Talking Through a Minibinder for a Prolyl Isomerase

Let's begin with an arginine. It sits in a strand of our target, a peptidyl-prolyl cis-trans isomerase, and in this enzyme family it is the well-known catalytic arginine. Any binder that settles here has to live with its positive charge. Here is the target.

Target sequence: MNSNVFFDIKVGNAQNTIRFVIELYDDVVPRTAANFRALCTGQNGFGYKGSPFHRIIPAFMMQGGDITKGNGTGGRSIYGAKFEDENFQLKHSGPGIVSMANAGTNTNSSQFFITFGRAPHLDGKHVVFGKVLDNYISNLNYIEPFGSSFGKPLQSVIITDCGLIAE

That arginine is R55. Around it on the target lie I57, F60 and H121, then a second positive charge, R118. Further out come a loop with P58 and A59, a patch with E144 and P145, and a stretch running from S148 through F150 to L154. So the surface is largely greasy and aromatic, with a few charges set into it.

Our binder is a 79-residue helical minibinder.

Starting design: SEEEDEARFRAYLREMEIEDAEEFGENLIAYGKRVLAAFAAMSPGAQREMVRSGMLDRILLSILRGYLVVQEVLEELRQ

Modelled complex:
């Protein structure tokens, strides 16, 4: 059974956080899903809690998960600095797709992105491993306007809490 | 920097098929229409605050700059 994780997001100085829930495709990409889940729980002593979405491009995607530098130049996996592309079975088929950011073939670490719409030009180049559950897509849409076309967020977008959703 | 960010955005667009880049431009315009509809649905007080704070300006300028870059890259790809 596929596991679910959550992010609680704070935008700028907002009083309340925004939650979205991600289903991880453990059945298709167990190794990639396991890394993301462990970074959500922090079970290895490091993870996504407190890290920003540093690059947000409306109509395209939001990128985060640089847990070492916070700016797109870093990252760390539970397997080491980088790990291989597990497979490209799943596609960037619509909004809410969760996929690994990378710097070329077999360079996955902790950075990931969540699509705002389909992105077929990324198929076969980025490992898709999850999706934002449908009933949370409106919360994702709330974050989108705090991005910019060139990617620098107009306000901070920070993961203040994350972890497993118990089933 | 803004220059580095713009360069990365242009590189991203250049990796697309022309049809995908055209679709992205259309999606960016559709997004802009959604922003304006959301603004129009706000209370007058919320509207005034978005204008006063400069947030509406920043959002709209960002969309327009992005769209112009999309059109420039499409012109390059079609040559």
């Amino acid at each position: 059974m596929n596991s679910n994780v959550f992010f609680d997001i704070k935008v700028g100085n907002a009083q309340n956080t925004i939650r979205f829930v991600i289903e991880l495709y453990d059945d298709v990409v167990p190794r990639t899903a396991a890394n993301f889940r462990a970074l959500c729980t922090g079970q290895n002593g490091f993870g996504y809690k407190g890290s920003p979405f540093h690059r947000i491009i409306p109509a395209f995607m939001m990128q985060g998960g640089d847990i070492t530098k916070g700016n797109g130049t870093g990252g760390r996996s539970i397997y080491g600095a980088k790990f291989e592309d597990e497979n490209f079975q799943l596609k960037h088929s619509g909004p809410g797709i969760v996929s690994m950011a990378n710097a070329g073939t077999n360079t996955n670490s902790s950075q990931f992105f969540i699509t705002f719409g389909r992105a077929p030009h990324l198929d076969g180049k980025h490992v898709v491993f999850g999706k934002v559950l449908d009933n949370y897509i409106s919360n994702l849409n709330y974050i989108e306007p705090f991005g910019s076309s060139f990617g620098k967020p107009l306000q901070s977008v920070i993961i203040t809490d994350c972890g497993l959703i118990a089933e | 920097s803004e220059e580095e960010d713009e360069a990365r955005f242009r590189a991203y667009l250049r990796e697309m098929e022309i049809e995908d880049a055209e679709e992205f431009g259309e999606n960016l315009i559709a997004y802009g229409k959604r922003v304006l509809a959301a603004f129009a649905a706000m209370s007058p007080g919320a509207q005034r605050e978005m204008v006063r704070s400069g947030m509406l300006d920043r959002i709209l300028l960002s969309i327009l700059r992005g769209y112009l870059v999309v059109q420039e890259v499409l012109e390059e790809l079609r040559q």

In the starting model, helix 1 of the binder lays D5, E6 and F9 against the target's F150, R8 against R55, and Y12 against F60 and H121. Helix 2 brings E23 to R118, F24 to A59 and F60, and Y31 to P58, E144 and P145. Helix 4 covers L154 and S148 to F150. These structures and rankings are all computed, and no experiment has tested them.

We change the binder step by step, always comparing with the best design so far, the incumbent.

Trial 1 is the mutation E49R, in helix 3. The old glutamate has no steady contact with the target. The predicted binding is essentially unchanged, and the incumbent stays. R49 finds no steady contact either, so swapping the charge here probably matters little because the position faces no partner.

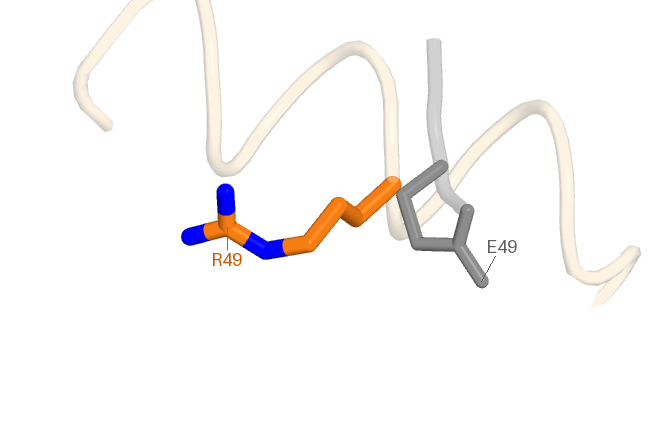
E49R, with the old side chain in gray and the new one in orange; no target residue is close enough to be drawn. Dashes in these pictures mark polar contacts in a single prediction; the description keeps to bonds found in a majority of the models.

Trial 2 is R34Q, in helix 2. R34 only grazes the target's E144. The mutant ranks worse, so the incumbent stays. Q34 has no steady contact, and the likely reason is charge: arginine can attract E144 in a way that neutral glutamine cannot.

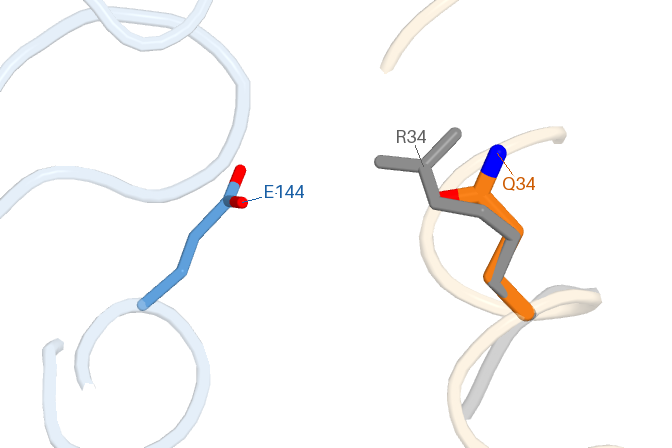
R34Q beside the target's E144.

Trial 3 pairs Y12K in helix 1 with E23A in helix 2. Y12 lies on the target's F60 and H121, while E23 contacts R118 and forms a salt bridge with it. The pair is predicted to bind much more weakly, and we don't keep it. Neither K12 nor A23 holds a steady contact, though R34 picks up a salt bridge with E144. An aromatic contact and a charge pair go together, so we can't say which loss costs more.

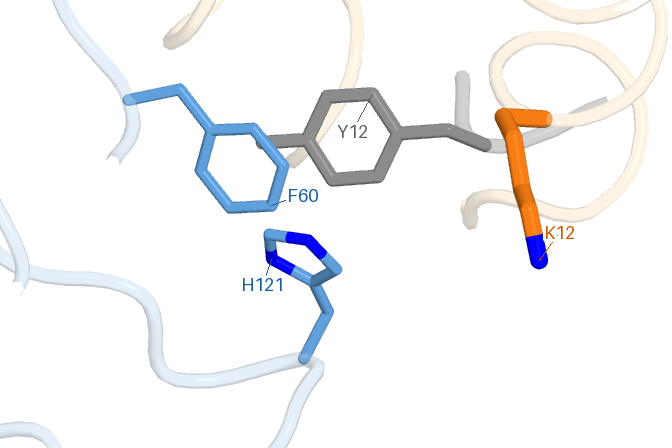
Y12K beside the target's F60 and H121.

Trial 4 stays in helix 2 with E23M and Y31N. E23 again has its salt bridge to R118, and Y31 rests on P58, E144 and P145. This is a large predicted loss, and the incumbent stands. M23 merely skims R118, and N31 keeps only E144. Binder residues L28, R34 and V35 gain contacts on that side, but R58 and R65 lose theirs to L154 and F150. Losing a charge and an aromatic ring probably hurts, in proportions we can't separate.

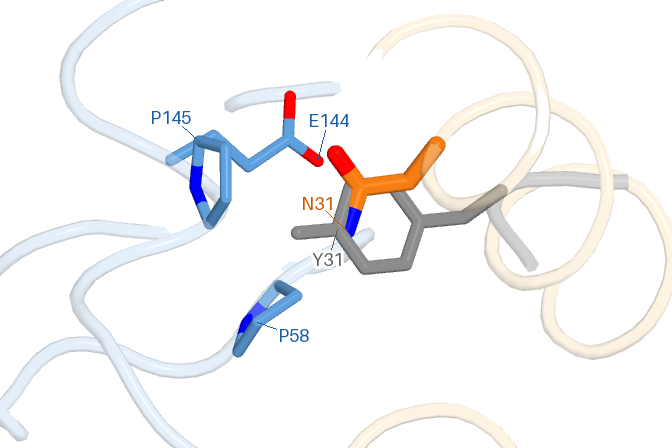
Y31N beside the target's P58, E144 and P145.

Trial 5 is Y31F alone, at that same tyrosine over P58, E144 and P145. It ranks better, and F31 becomes part of the incumbent. All three contacts remain. What changes is one hydroxyl, so perhaps this largely greasy spot wants the ring without the polar group.

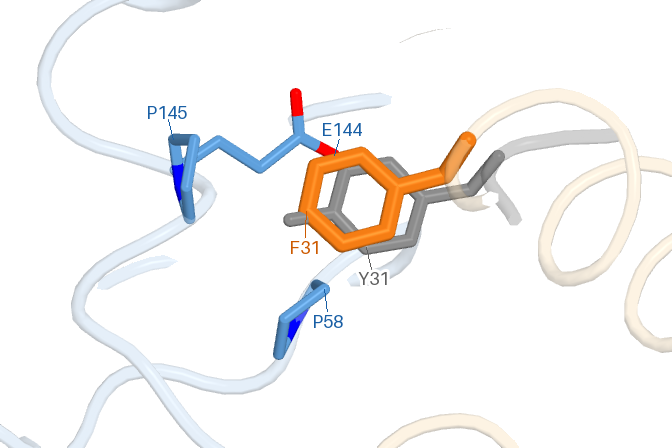
Y31F beside the target's P58, E144 and P145.

Trial 6 combines E6L in helix 1 with R65Y in helix 4. Both positions look toward the target's F150: E6 rests on it and R65 just reaches it. The double mutant is predicted to bind far more weakly, so we set it aside. Yet L6 and Y65 both sit against F150. The contacts don't explain this drop, and it warns us that more grease on an aromatic ring is not automatically a gain.

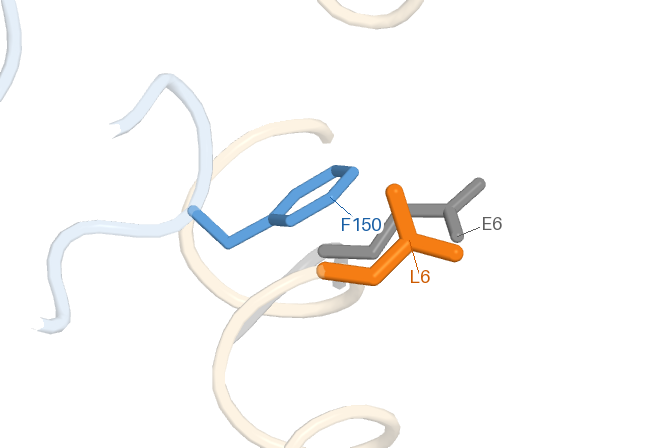
E6L beside the target's F150.

Trial 7 brings F24L and L28W, both in helix 2. F24 covers A59 and F60; L28 lightly touches P58, A59 and S149. The outcome is a severe predicted loss, and the incumbent holds. L24 gives up F60, while W28 now presses on all three of its neighbors. Y12 gains a hydrogen bond to H121, but D20 loses its salt bridge with R118 and M55 loses L154. Perhaps the bulky tryptophan disturbs its surroundings, though the smaller side chain at 24 could equally be to blame.

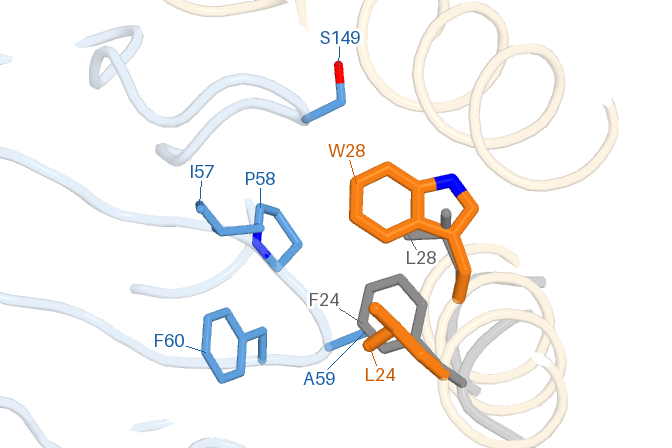
F24L and L28W beside the target's I57, P58, A59, F60 and S149.

Trial 8 goes back to helix 1 with E6M and F9Q. E6 lies on F150, and F9 on S149 and F150. This version ranks worse and is not carried forward. M6 keeps F150, but Q9 loses it and only brushes I57 and S149. Swapping an aromatic ring for a polar chain beside F150 is a plausible cause, with the usual caution about pairs.

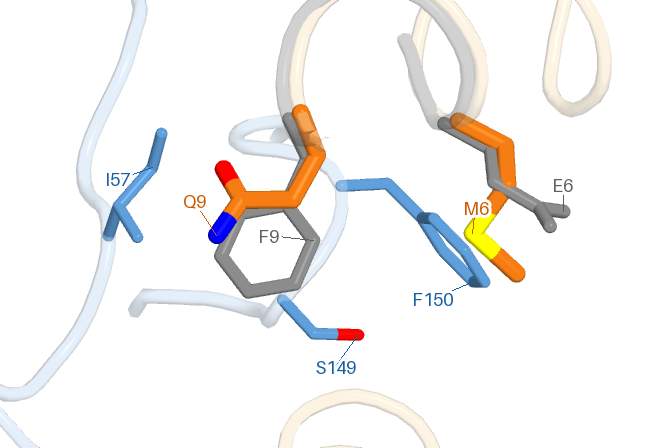
E6M and F9Q beside the target's I57, S149 and F150.

Trial 9 is E23R with V35K, in helix 2. E23 holds its salt bridge with R118, and V35 sits on P145. Predicted binding is badly impaired, and we stay with the incumbent. R23 now puts a positive charge near the positive R118, and D20's salt bridge with R118 disappears as well. K35 still contacts P145. Charge repulsion at R118 is the natural suspect.

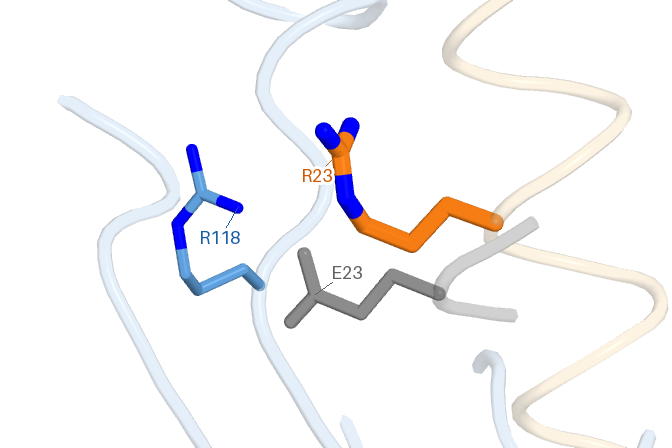
E23R beside the target's R118.

Trial 10 takes E23P and F24D, neighbors in helix 2. Between them they supply the salt bridge to R118 and the cover over A59 and F60. The pair ranks far worse, and the incumbent remains. The model gives no trustworthy placement for this variant, so there are no new contacts to read. Proline tends to disrupt helices, and aspartate brings charge where an aromatic ring was; either could contribute.

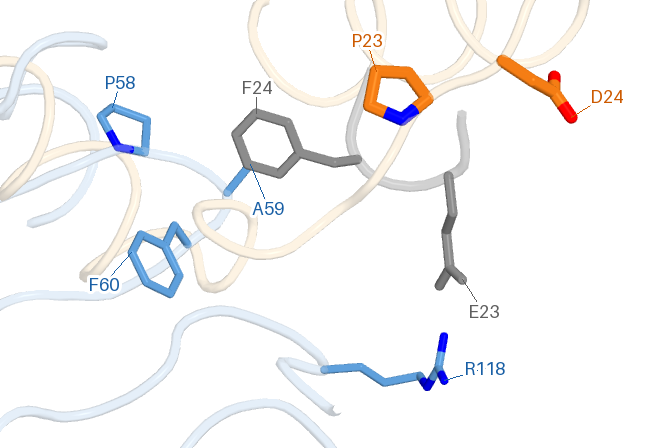
E23P and F24D, with the variant laid onto the earlier design's pose, beside the target's P58, A59, F60 and R118.

Trial 11 joins N27R in helix 2 with I63A in helix 4. N27 barely reaches A59, and I63 barely reaches S149. Together they are predicted to bind more tightly, and both enter the incumbent. R27's side chain hydrogen-bonds to the backbone of A59 and R118 and rests on G117, while E23 now also lies against R118. A63 touches S149 as lightly as before. The long, polar arginine looks like the likelier contributor, but the pair was never split.

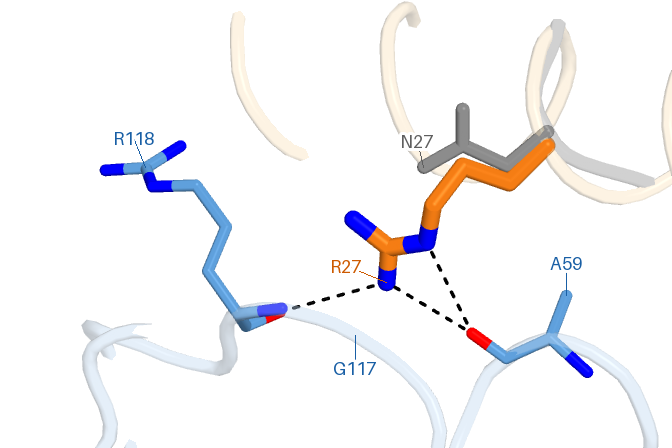
N27R beside the target's A59, G117 and R118.

Trial 12 is F9Y in helix 1 with E26R in helix 2. F9 rests on S149 and F150; E26 has no steady contact. The ranking hardly moves, and the incumbent stays. Y9 keeps both contacts and adds I57, R26 finds nothing steady, and E15 gains a salt bridge with K125. The added contacts bring no visible predicted benefit, and they don't tell us why.

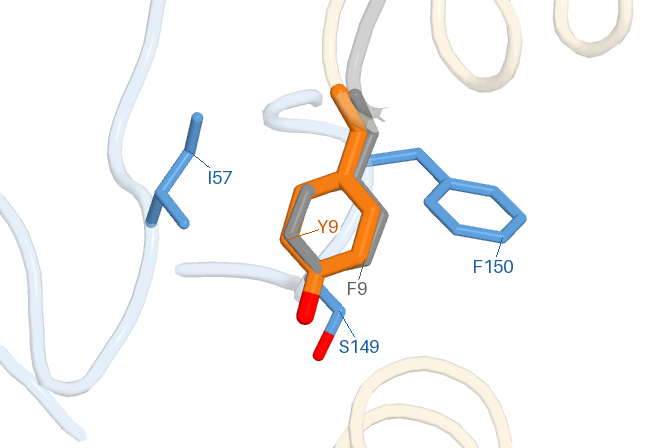
F9Y beside the target's I57, S149 and F150.

Trial 13 is I59W, alone, in helix 4. I59 sits on the target's P145. The mutant ranks far worse and is dropped. W59 leaves P145 for L154, and the surroundings shift: F9 trades S149 for I57, M55 loses F146, and V35 takes up P145. Tryptophan is probably too large for this position.

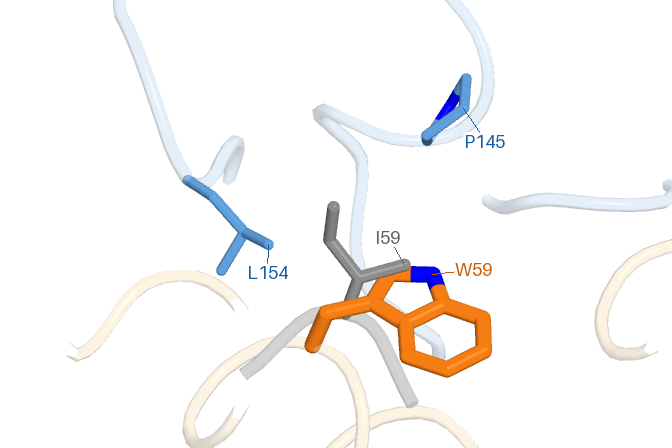
I59W beside the target's P145 and L154.

Trial 14 returns to F9Y, now with Y12D, one helix turn along. F9 covers S149 and F150; Y12 covers F60 and H121. This pair improves predicted binding, and both mutations join the incumbent. Y9 again spans I57, S149 and F150, D12 keeps F60 but gives up H121, R8 rests on R55, and E15 again pairs with K125. Since F9Y showed no gain beside E26R, the smaller, polar residue at 12 may matter, but no trial isolates it.

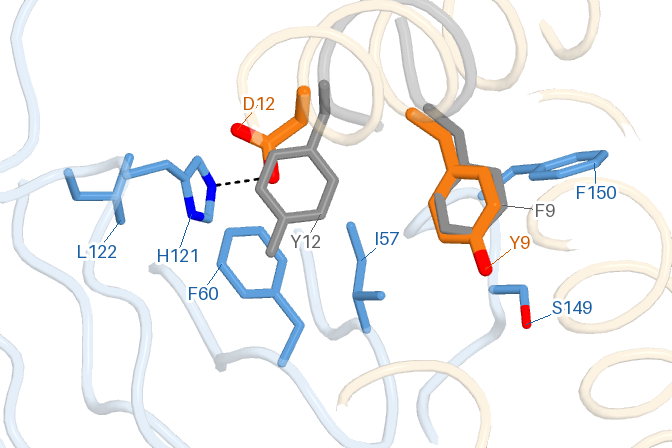
F9Y and Y12D beside the target's I57, F60, H121, L122, S149 and F150.

Trial 15 asks about D12N. D12 rests on F60. Predicted binding stays level, so D12 remains. N12 touches F60 and H121 and hydrogen-bonds to H121, yet nothing is gained. Perhaps the new bond merely offsets what the polar groups give up to water.

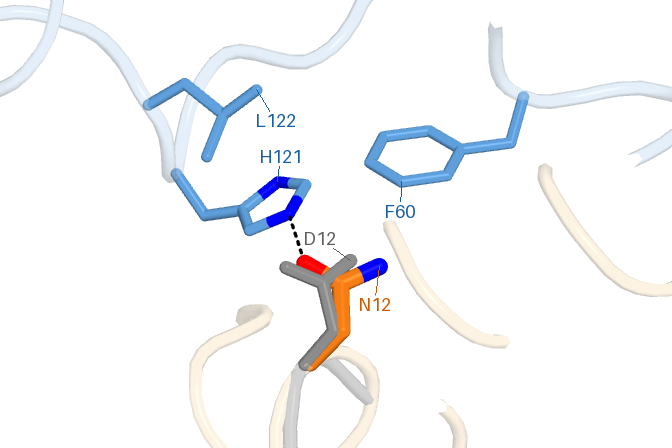
D12N beside the target's F60, H121 and L122.

Trial 16 is E2Q, near the start of helix 1, where E2 just touches F150. There is no meaningful predicted change, and the incumbent stays. Q2 loses even that light touch, so a charge at this edge probably counts for little.

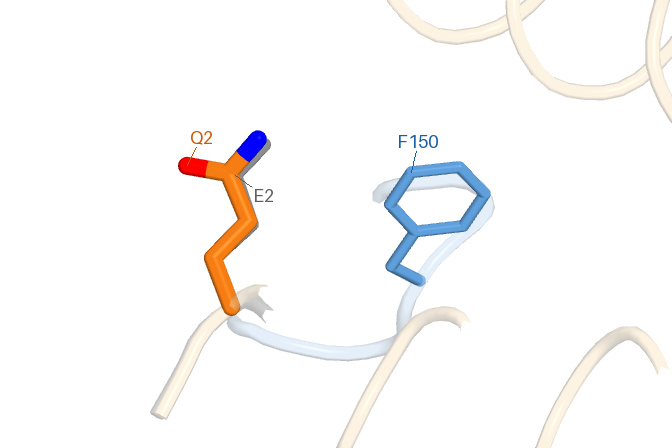
E2Q beside the target's F150.

Trial 17 pairs D5E and R8E in helix 1. D5 lies on F150; R8 lies on R55 despite the like charges. The double mutant ranks on par with the incumbent, which is kept. E5 stays on F150, and E8 forms a salt bridge with R55. We might expect that to help, but the contacts don't show why it doesn't.

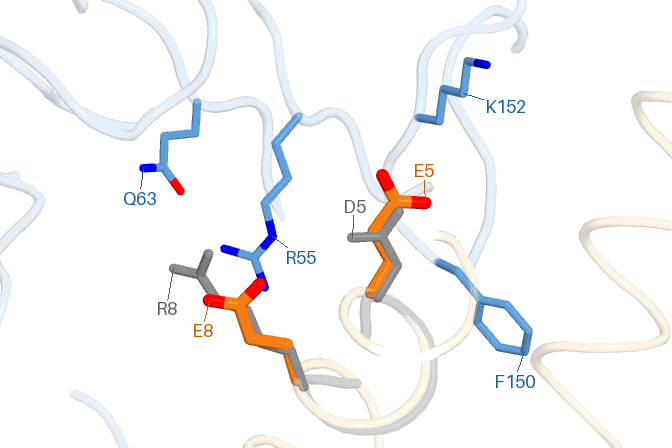
D5E and R8E beside the target's R55, Q63, F150 and K152.

Trial 18 is D12S, at the residue resting on F60. It ranks about level, and D12 stays. S12 only grazes F60 and H121. With D, N and S so close, a small polar residue seems sufficient here, charged or not.

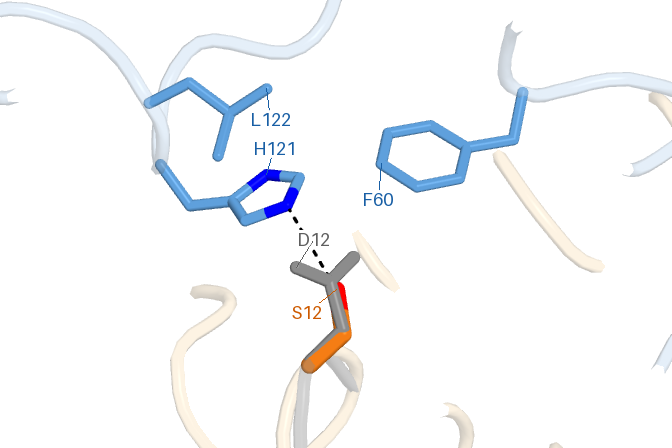
D12S beside the target's F60, H121 and L122.

That is the last trial. The overall best is the incumbent from trial 14, carrying F9Y, Y12D, N27R, Y31F and I63A, and it ranks far better than the starting design.

Final design: SEEEDEARYRADLREMEIEDAEEFGERLIAFGKRVLAAFAAMSPGAQREMVRSGMLDRILLSALRGYLVVQEVLEELRQ

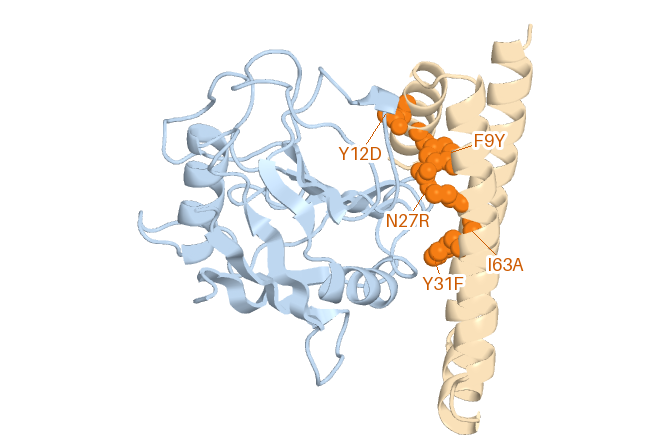
The whole final complex, target pale blue and binder pale orange, with the side chains that differ from the start as orange spheres.

So what does this target want from a binder? The clearest lessons come from single mutations. Over P58, E144 and P145, the predictions favor phenylalanine at 31 over tyrosine. Near E144, they favor a positive charge at 34. Against P145, they favor isoleucine at 59 and warn against tryptophan.

Other lessons rest on pairs, so hold them more loosely. Facing R118, glutamate at 23 looks worth keeping: alanine, methionine, arginine and proline all appear in variants that rank far worse, each with a second mutation. An aromatic ring at 24 seems to suit A59 and F60, and one at 9 seems to suit the stretch from S149 to F150. Arginine at 27, reaching the backbone of A59 and R118, is promising. At 12, beside F60 and H121, small polar residues are interchangeable in the predictions, while lysine appears only in a poor pair.

What to avoid, then, is positive charge facing R118, oversized side chains where the fit is already close, and the assumption that every new contact pays. Around F150 and R55, added contacts bring no reliable predicted gain.